The target was a DUF6879 domain-containing protein from Actinomycetota.

Target sequence: MRDSYTPDDPDWRDWREGRRFDPAERYREWFDLITETIARGVQVRRARIVSEPVTDYIRFEYDVTAGLNIAAGEQVRWLPRRTAADLLVPGSDFWIFDESVVVFNHFDGPGNWIGQDRRDDEELAKRHASAFEAIWTRATPHESYRLA

Starting binder sequence: RRRRNVIYILDISRSNYLLQAVQLLLPEASDDSDVRPTLRPVPDGGFVVEDDDGNELFRFDPDGSPSLYFSASDRYSRLAAALRAFLDAARRRR

Folding the sequences together gives this model.
């Protein structure tokens, strides 16, 4: 949900300084986990809400998406924040597992990660899944989304 | 063990926050889905993973590399072993 994360991220620094890398190699742990998960028949859907015109950080995320998230088997969609103004969007980044578990990822004002909270709460997970589905329905598949 | 059908992600850019994903998705770790390890930032820019008694299971460098593995309590031993094996395997592929 942010337009920038982890300002001191060395991968983000490498990228903005013109150094390119293989995303699946650099993020091997995520790639392997998701690839194995997809092979078991699990669906993984990722929604990116962004402010247009996008920041350089979002350009970085866009550039690595095909070689990491898509290549691992995630479905990825993009939604300009302006087109979601009438939606009730949760305030934190999250993961939802089977409408039964929510994992929140928390960031400070500069975008440093400050914690992760797991909630085994079916009602909370269903509410977040409903918000996600509303976003997903409007969002554009990565292959069709052009950075603005 | 526990089968997941669908995962929804409202964006996080990095794999650095893998703990819950590994615990919830990796079959070797899912037997211990009832245990609740926590991730805590430390002053050097790294992270620690703790059991519910506050004992460190793993310590990670600021780049996300595990710098130390700790002895797990009996309740956490399968999760710690699964995480260690997974992280070691991912490193060997680099």
């Amino acid at each position: 949900m942010r337009d920038s994360y982890t300002p001191d991220d060395p991968d983000w620094r490498d990228w903005r300084e013109g150094r390119r890398f293989d995303p699946a190699e650099r993020y091997r742990e995520w790639f392997d986990l998701i690839t194995e998960t997809i092979a078991r028949g699990v669906q993984v859907r990722r929604a990116r809400i962004v402010s247009e015109p996008v920041t350089d950080y979002i350009r970085f995320e866009y550039d690595v998406t095909a070689g990491l998230n898509i290549a691992a088997g995630e479905q990825v969609r993009w939604l300009p924040r302006r087109t979601a103004a009438d939606l009730l969007v949760p305030g934190s980044d999250f993961w939802i597992f089977d409408e039964s578990v929510v994992v929140f990822n928390h960031f400070d004002g500069p975008g440093n990660w400050i914690g992760q909270d797991r909630r085994d709460d079916e009602e909370l997970a269903k509410r977040h899944a409903s918000a996600f589905e509303a976003i997903w329905t409007r969002a554009t598949p990565h292959e069709s989304y052009r950075l603005a | 063990r526990r089968r997941r059908n669908v995962i929804y992600i409202l964006d996080i850019s990095r794999s650095n926050y893998l703990l819950q994903a590994v615990q919830l998705l990796l079959p070797e770790a899912s037997d211990d889905s009832d245990v609740r390890p926590t991730l805590r930032p430390v002053p050097d820019g790294g992270f620690v993973v703790e059991d519910d008694d506050g004992n460190e299971l793993f310590r990670f460098d600021p780049d996300g590399s595990p710098s130390l593995y700790f002895s797990a309590s009996d309740r956490y031993s399968r999760l710690a072993a699964a995480l260690r094996a997974f992280l070691d395997a991912a490193r060997r592929r680099r």

All structures and binding effects described here are computed, so they are plausible estimates rather than measurements.

## Step 1: positions 4, 10 and 19

With R4F, L10V and L19Q, predicted binding improved. In the binder's opening loop, Phe4 gave up a salt bridge to the target's Asp98 but stayed against Phe97. Val10, on the first strand, kept its backbone pairing with the target's Phe94 and exchanged contacts with Ala47 and Ile49 for Phe132. Gln19, on the first helix, newly reached the target's Trp113. All three swaps were kept, though their contributions could not be separated.

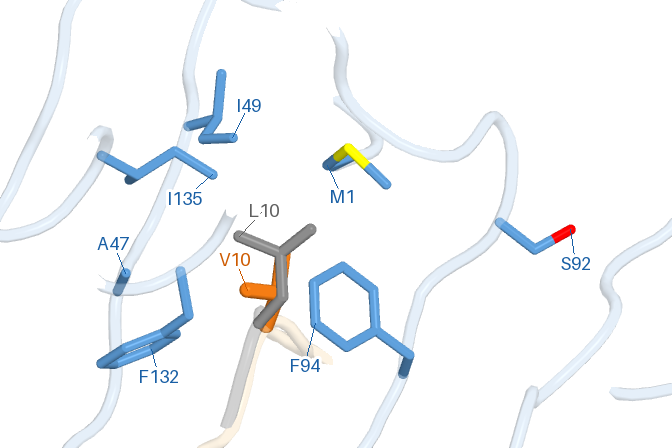
L10V near the target's Met1, Phe94 and Phe132, with the old side chain gray, the new one orange and target residues blue. The close-ups each come from a single predicted structure, whose polar contacts are dashed; some don't hold up in repeat predictions, and the text doesn't count them.

## Step 2: positions 3 and 39

For R3W and L39E, the predicted binding outlook was strongly negative, and the binder could not be placed reliably. Arg3 had sat beside the target's like-charged Arg40, while Leu39, on the second strand, had rested on the target's Trp113. A charge against that ring may have been costly, but the bulky new tryptophan could also have been responsible.

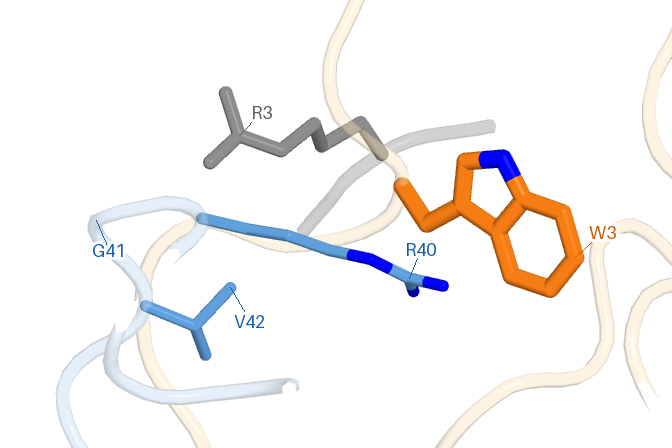
R3W beside the target's Arg40, Gly41 and Val42.

## Step 3: positions 7, 47 and 86

When I7V, F47L and F86L were applied, binding was predicted to weaken sharply, with no dependable bound arrangement. Ile7 had touched the target's Val42, Trp95 and Phe97, Phe47 its Trp113, and Phe86 its Glu29 and Leu33. Each swap shrank a hydrophobic side chain, perhaps leaving gaps at the interface or within the binder.

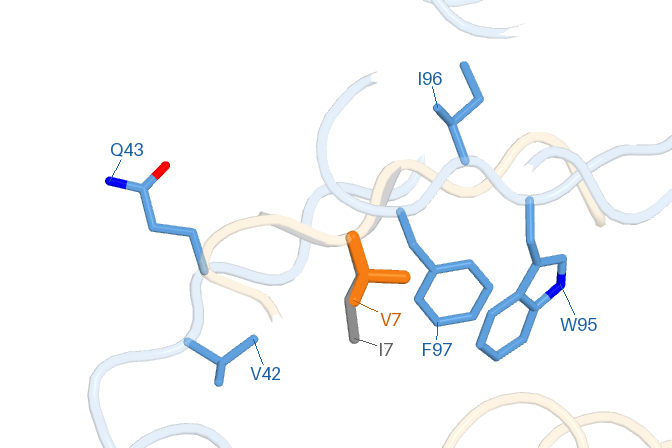
I7V among the target's Val42, Trp95 and Phe97.

## Step 4: positions 12, 15 and 42

I12R, S15M and V42L were expected to strengthen the complex. The loop after the binder's first strand found new partners. Ile12 had lain by the target's Tyr5, Arg48, Ile58 and Glu61, whereas Arg12 touched Ile49 and formed a salt bridge with Asp93, despite Arg81 nearby. Position 15 left the target's Thr6 and Asp9 for Asn105 and Trp113, whose ring suits methionine's flexible, nonpolar chain. Binder position 42 made no lasting contact either way. All three swaps were carried forward.

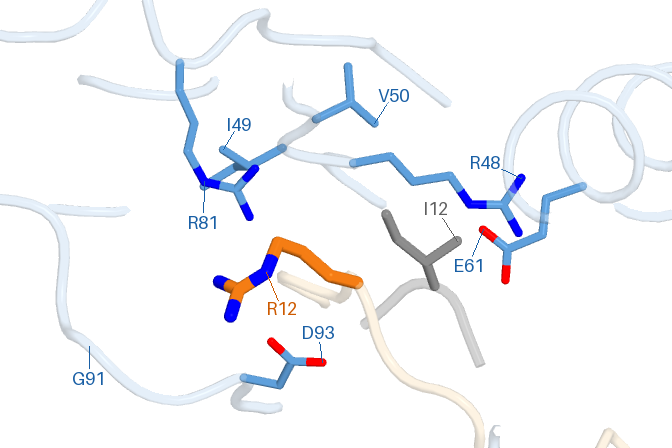
I12R with the target's Ile49, Arg81 and Asp93.

## Step 5: positions 8 and 17

Y8E with Y17R was predicted to reduce affinity greatly, and the binder shifted. Tyr8 had paired its backbone with the target's Ile96 and leaned on Phe132. Glu8 instead paired with Ala47 and Ile49 and formed salt bridges with Arg46 and Arg48, suggesting that the strand had slipped. On the first helix, Arg17 gained a salt bridge to the target's Glu61 but lost the tyrosine's contacts with Trp30 and Leu68 and its hydrogen bonds to Arg48 and Asn69.

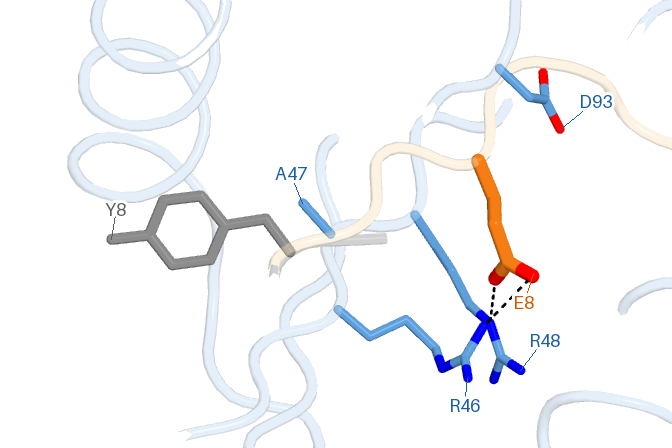
Y8E near the target's Arg46, Ala47 and Arg48, with the old binder overlaid on the new pose.

## Step 6: positions 15, 24 and 41

Compared with the best design so far, M15I, L24F and P41A produced far looser predicted binding and no trustworthy pose. Met15 and Pro41 had both touched the target's Trp113, while Leu24 had nestled among its Trp30, Leu33 and Trp95. The replacements were all nonpolar, so shape may have been the difficulty.

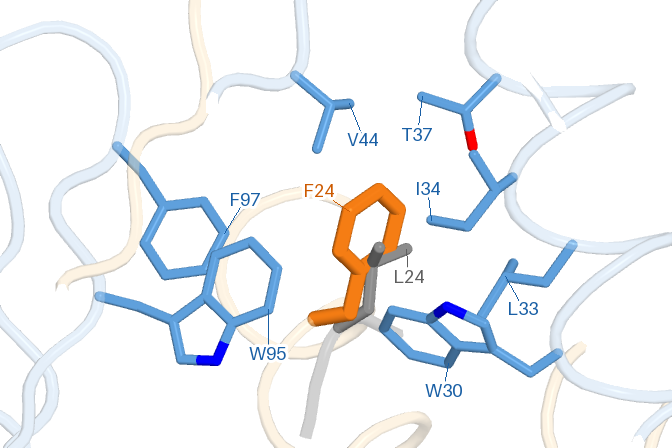
L24F among the target's Trp30, Leu33 and Trp95.

## Step 7: positions 7 and 21

With I7W and A21W, predicted binding worsened drastically, and the binder's placement became uncertain. Ile7 had fitted against the target's Val42 and Phe97, and the small Ala21 against its Trp30. Either site may have lacked room for tryptophan.

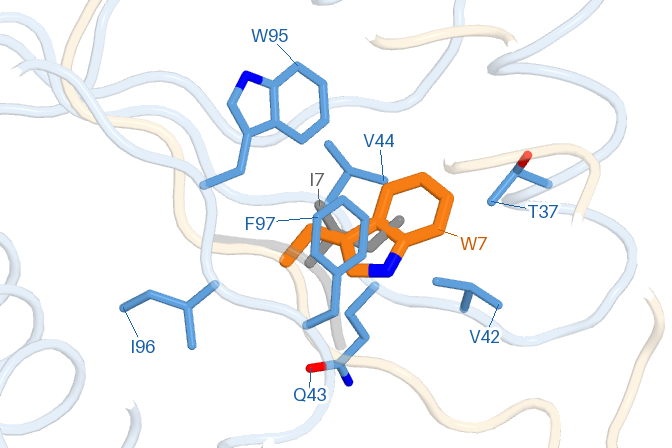
I7W near the target's Val42, Trp95 and Phe97.

## Step 8: positions 3, 9 and 14

For R3E, I9M and R14D, the predicted outlook was much weaker binding, in a shifted pose. Glu3 gained a salt bridge to the target's Arg40, and Met9 kept its strand pairing while also reaching the target's Trp30 and Val44. Asp14 lost the arginine's contact with the target's Phe107, and the binder's Tyr8, Tyr17 and Gln23 lost hydrogen bonds. The local gains may have come at the expense of the overall fit.

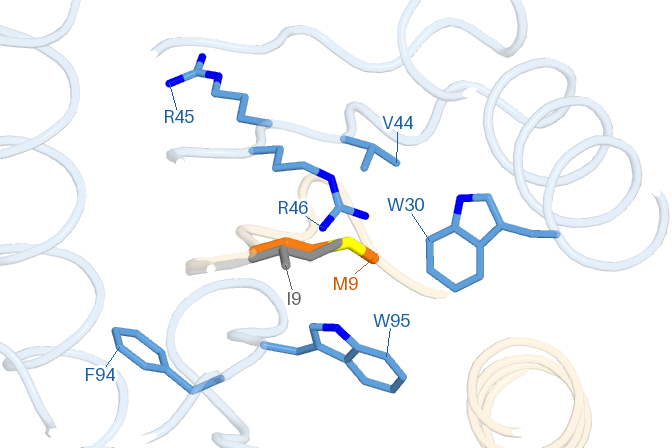
I9M with the target's Trp30, Val44, Arg46 and Trp95.

## Step 9: positions 6 and 13

Once V6R and S13R were applied, the complex was predicted to strengthen. Arg6 kept the backbone hydrogen bonds to the target's Asp98 and added a salt bridge to it. Arg13 retained serine's contacts with the target's Asp93 and Phe107, and its longer chain also reached Gly111 and the backbone of Arg2. Both thus added interactions while preserving the old ones, and both were kept.

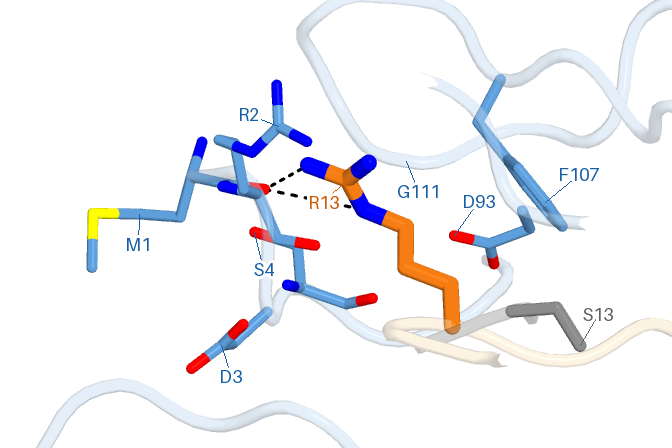
S13R near the target's Arg2, Asp93, Phe107 and Gly111.

## Step 10: positions 8, 12 and 13

Y8F, R12I and R13S were expected to weaken the complex. Lacking a hydroxyl, Phe8 lost a hydrogen bond to the target's Gln43. Ile12 kept only its backbone bond to the target's Asp93, giving up the salt bridge and the contacts with Ile49 and Pro90, while Ser13 no longer reached Gly111. The loss was consistent with the loop arginines being useful, though neither was tested alone.

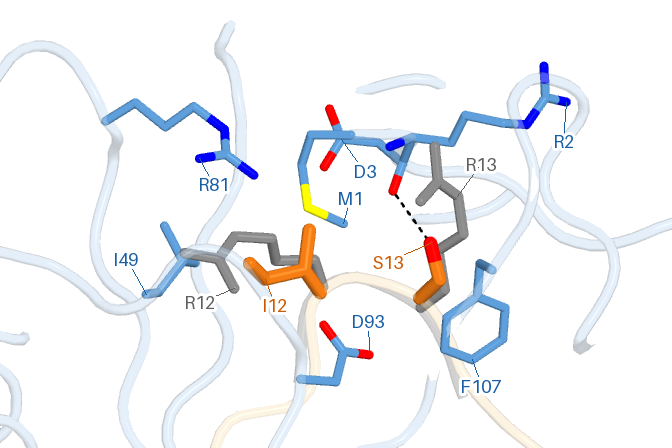
R12I and R13S near the target's Arg2, Ile49, Asp93 and Phe107.

## Step 11: positions 13, 17 and 20

R13K, Y17V and Q20L together lowered the computed affinity. Although still positive, Lys13 left the target's Asp93 and Phe107 for Tyr5, Asp9 and Tyr57. Val17 and Leu20 made nonpolar contacts around the target's Trp30 and Leu33, but hydrogen bonds to Arg46, Arg48 and Asn69 disappeared. This face of the helix seemed to need polar groups too.

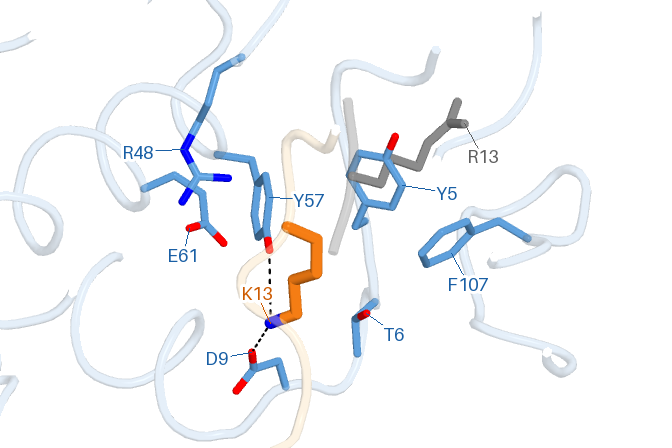
R13K near the target's Tyr5, Asp9, Tyr57 and Phe107.

## Step 12: positions 12 and 41

Against the best design so far, R12Y and P41E gave much looser predicted binding. Tyr12 preserved most of the arginine's contacts, but not the salt bridge to the target's Asp93. On the second strand, Glu41 lost proline's hold on the target's Trp113, Ile114 and Gly115, and the binder's Phe47 also left Trp113. Either the lost charge pair or the uncovered ring could have mattered.

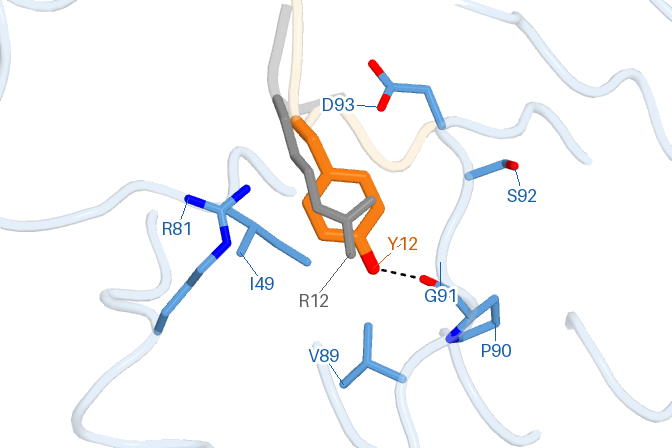
R12Y with the target's Ile49, Pro90 and Asp93.

## Step 13: positions 3, 13 and 24

With R3H, R13L and L24W, modelled binding fell steeply. His3 only grazed the target's Asp98, and Leu13 lost the hydrogen bonds to its Arg2 and Asp93. Trp24 extended to the target's Ile34, Thr37 and Val44, but the binder's Pro37 and Pro41 lost contacts, so the larger ring may have disturbed the fit elsewhere.

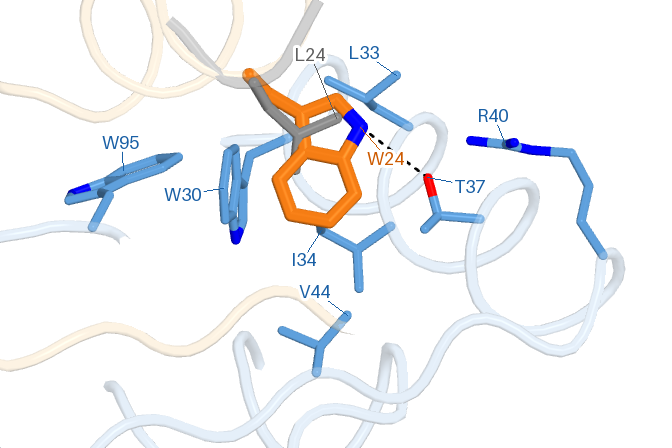
L24W among the target's Trp30, Leu33, Thr37 and Trp95.

## Step 14: positions 8, 27 and 93

For Y8F, P27L and R93A, the predicted binding outlook was roughly neutral. Phe8 again lost the hydrogen bond to the target's Gln43 but stayed on Arg45 and Phe132, suggesting that the hydroxyl was dispensable. Leu27, on the first helix, added the target's Arg118 to an existing Phe97 contact, and Ala93, on the second, touched its Arg28. The swaps were not kept.

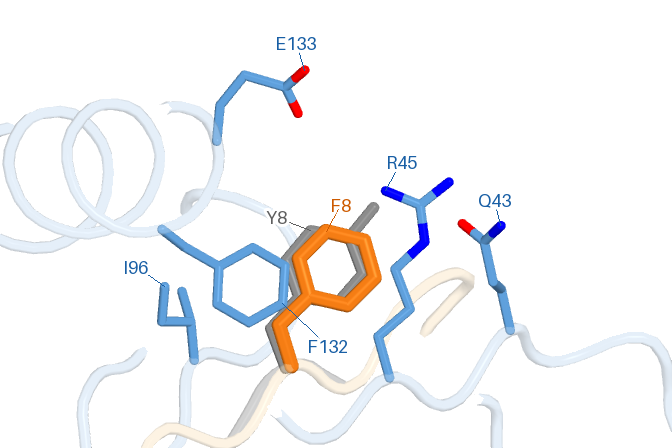
Y8F with the target's Gln43, Arg45 and Phe132.

## Step 15: positions 8, 11 and 27

When Y8R, D11N and P27M were applied, predicted binding stayed about the same. Arg8 still lay along the target's Ile96 and Phe132 and formed a salt bridge with Glu133, though it also neighbored Arg45. Asn11 traded salt bridges with the target's Arg46 and Arg48 for a hydrogen bond to Arg46, while Met27 added its Val101 and Arg118. Gains and losses may have cancelled, and the best design so far stood.

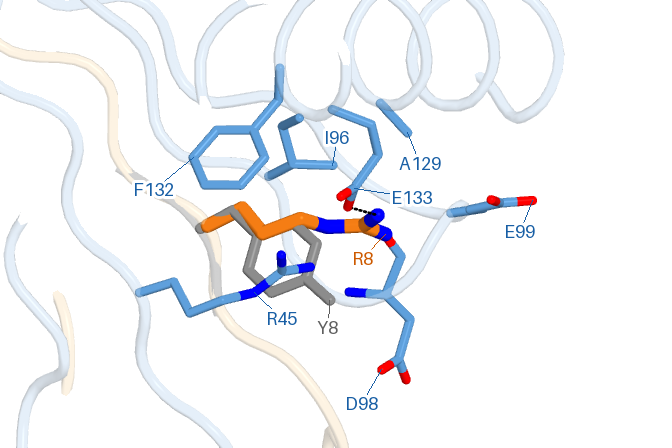
Y8R near the target's Arg45, Phe132 and Glu133.

## Step 16: positions 15, 17 and 24

M15K, Y17D and L24W were expected to weaken the complex severely. Lys15 came away from the target's Asn105 and Trp113, and the short Asp17 merely brushed its Tyr27 and Trp30, losing tyrosine's hydrogen bonds. Trp24 again spread to the target's Thr37 and Val44, but any benefit did not offset the losses.

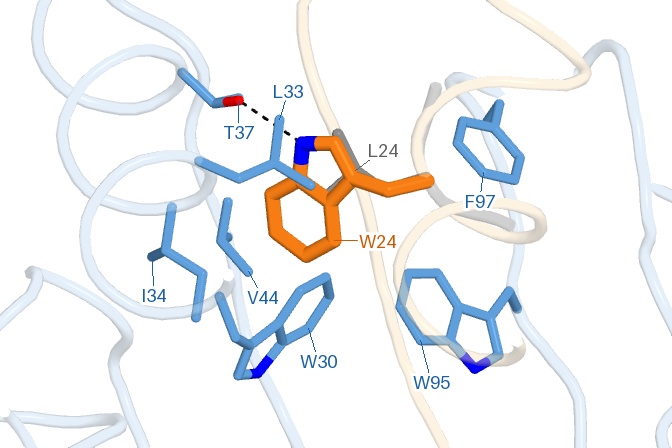
L24W with the target's Trp30, Thr37, Val44 and Trp95.

## Step 17: positions 5 and 14

N5R with R14S was predicted to enhance affinity. Arg5 kept the backbone bonds to the target's Gln43 and Asp98 and added hydrogen bonds to the backbone of Arg40 and Gly41. Arg14 had formed a salt bridge with the target's Glu61 while sitting close to the like-charged Arg48. Neutral Ser14 hydrogen-bonded to both, plausibly a better match for this mixed-charge site. Both swaps were kept.

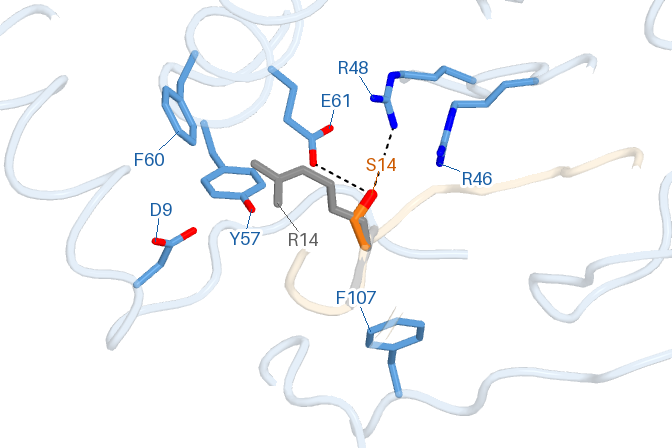
R14S near the target's Arg48 and Glu61.

## Step 18: positions 11, 21 and 23

Compared with the best design so far, D11Q, A21I and Q23L produced far looser predicted binding. Gln11 lost the salt bridges to the target's Arg46 and Arg48, although Asn11 had done so in a roughly neutral variant. On the first helix, Ile21 added bulk against the target's Trp30, Leu23 lost a hydrogen bond to its Gln116, and Tyr17 lost one to its Arg48. A disturbed helix fit was one possible explanation.

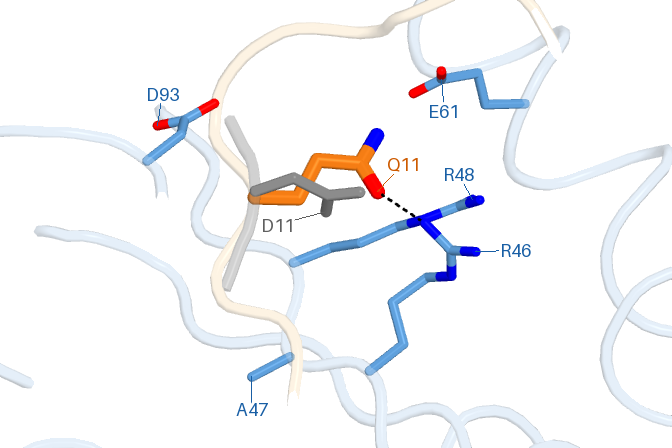
D11Q beside the target's Arg46 and Arg48.

## What the target wants from a binder

The best design overall came from step 17 and carried R4F, N5R, V6R, L10V, I12R, S13R, R14S, S15M, L19Q and V42L. Its interface was modelled with confidence, and its predicted binding was far better than at the start.

Final binder sequence: RRRFRRIYIVDRRSMNYLQQAVQLLLPEASDDSDVRPTLRPLPDGGFVVEDDDGNELFRFDPDGSPSLYFSASDRYSRLAAALRAFLDAARRRR

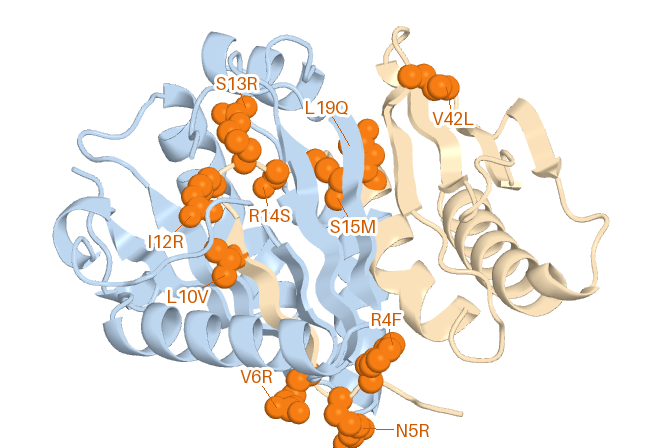
The final complex, with the target pale blue, the binder pale orange and the side chains changed from the start as orange spheres.

Every step combined swaps, so preferences at single positions remain inferences. The predictions favored a binder strand, roughly residues 5 to 11, paired with the target's backbone along Gln43 to Ile49 on one side and Phe94 to Asp98 on the other. It carried moderate hydrophobic side chains at 7, 9 and 10, and an aspartate at 11 facing the target's Arg46 and Arg48. Position 8 accommodated tyrosine, phenylalanine or arginine against the target's Phe132.

Around that strand, the predictions favored arginines at binder positions 5, 6, 12 and 13, reaching the target's backbone or its Asp93 and Asp98, and a small polar residue at 14. The binder's Met15, Leu39, Pro41 and Phe47 gave nonpolar cover to the target's Trp113. On the first helix, Ala21 and Leu24 fitted against the target's Trp30, while Tyr17, Gln20 and Gln23 combined close contact with hydrogen bonds.

The predictions disfavored variants with extra bulk at binder positions 7, 21 or 24, charges at 15, 39 or 41, glutamate at 8, or fewer hydrogen bonds from the first helix. New contacts appeared to help mainly when the existing strand pairing and helix fit survived.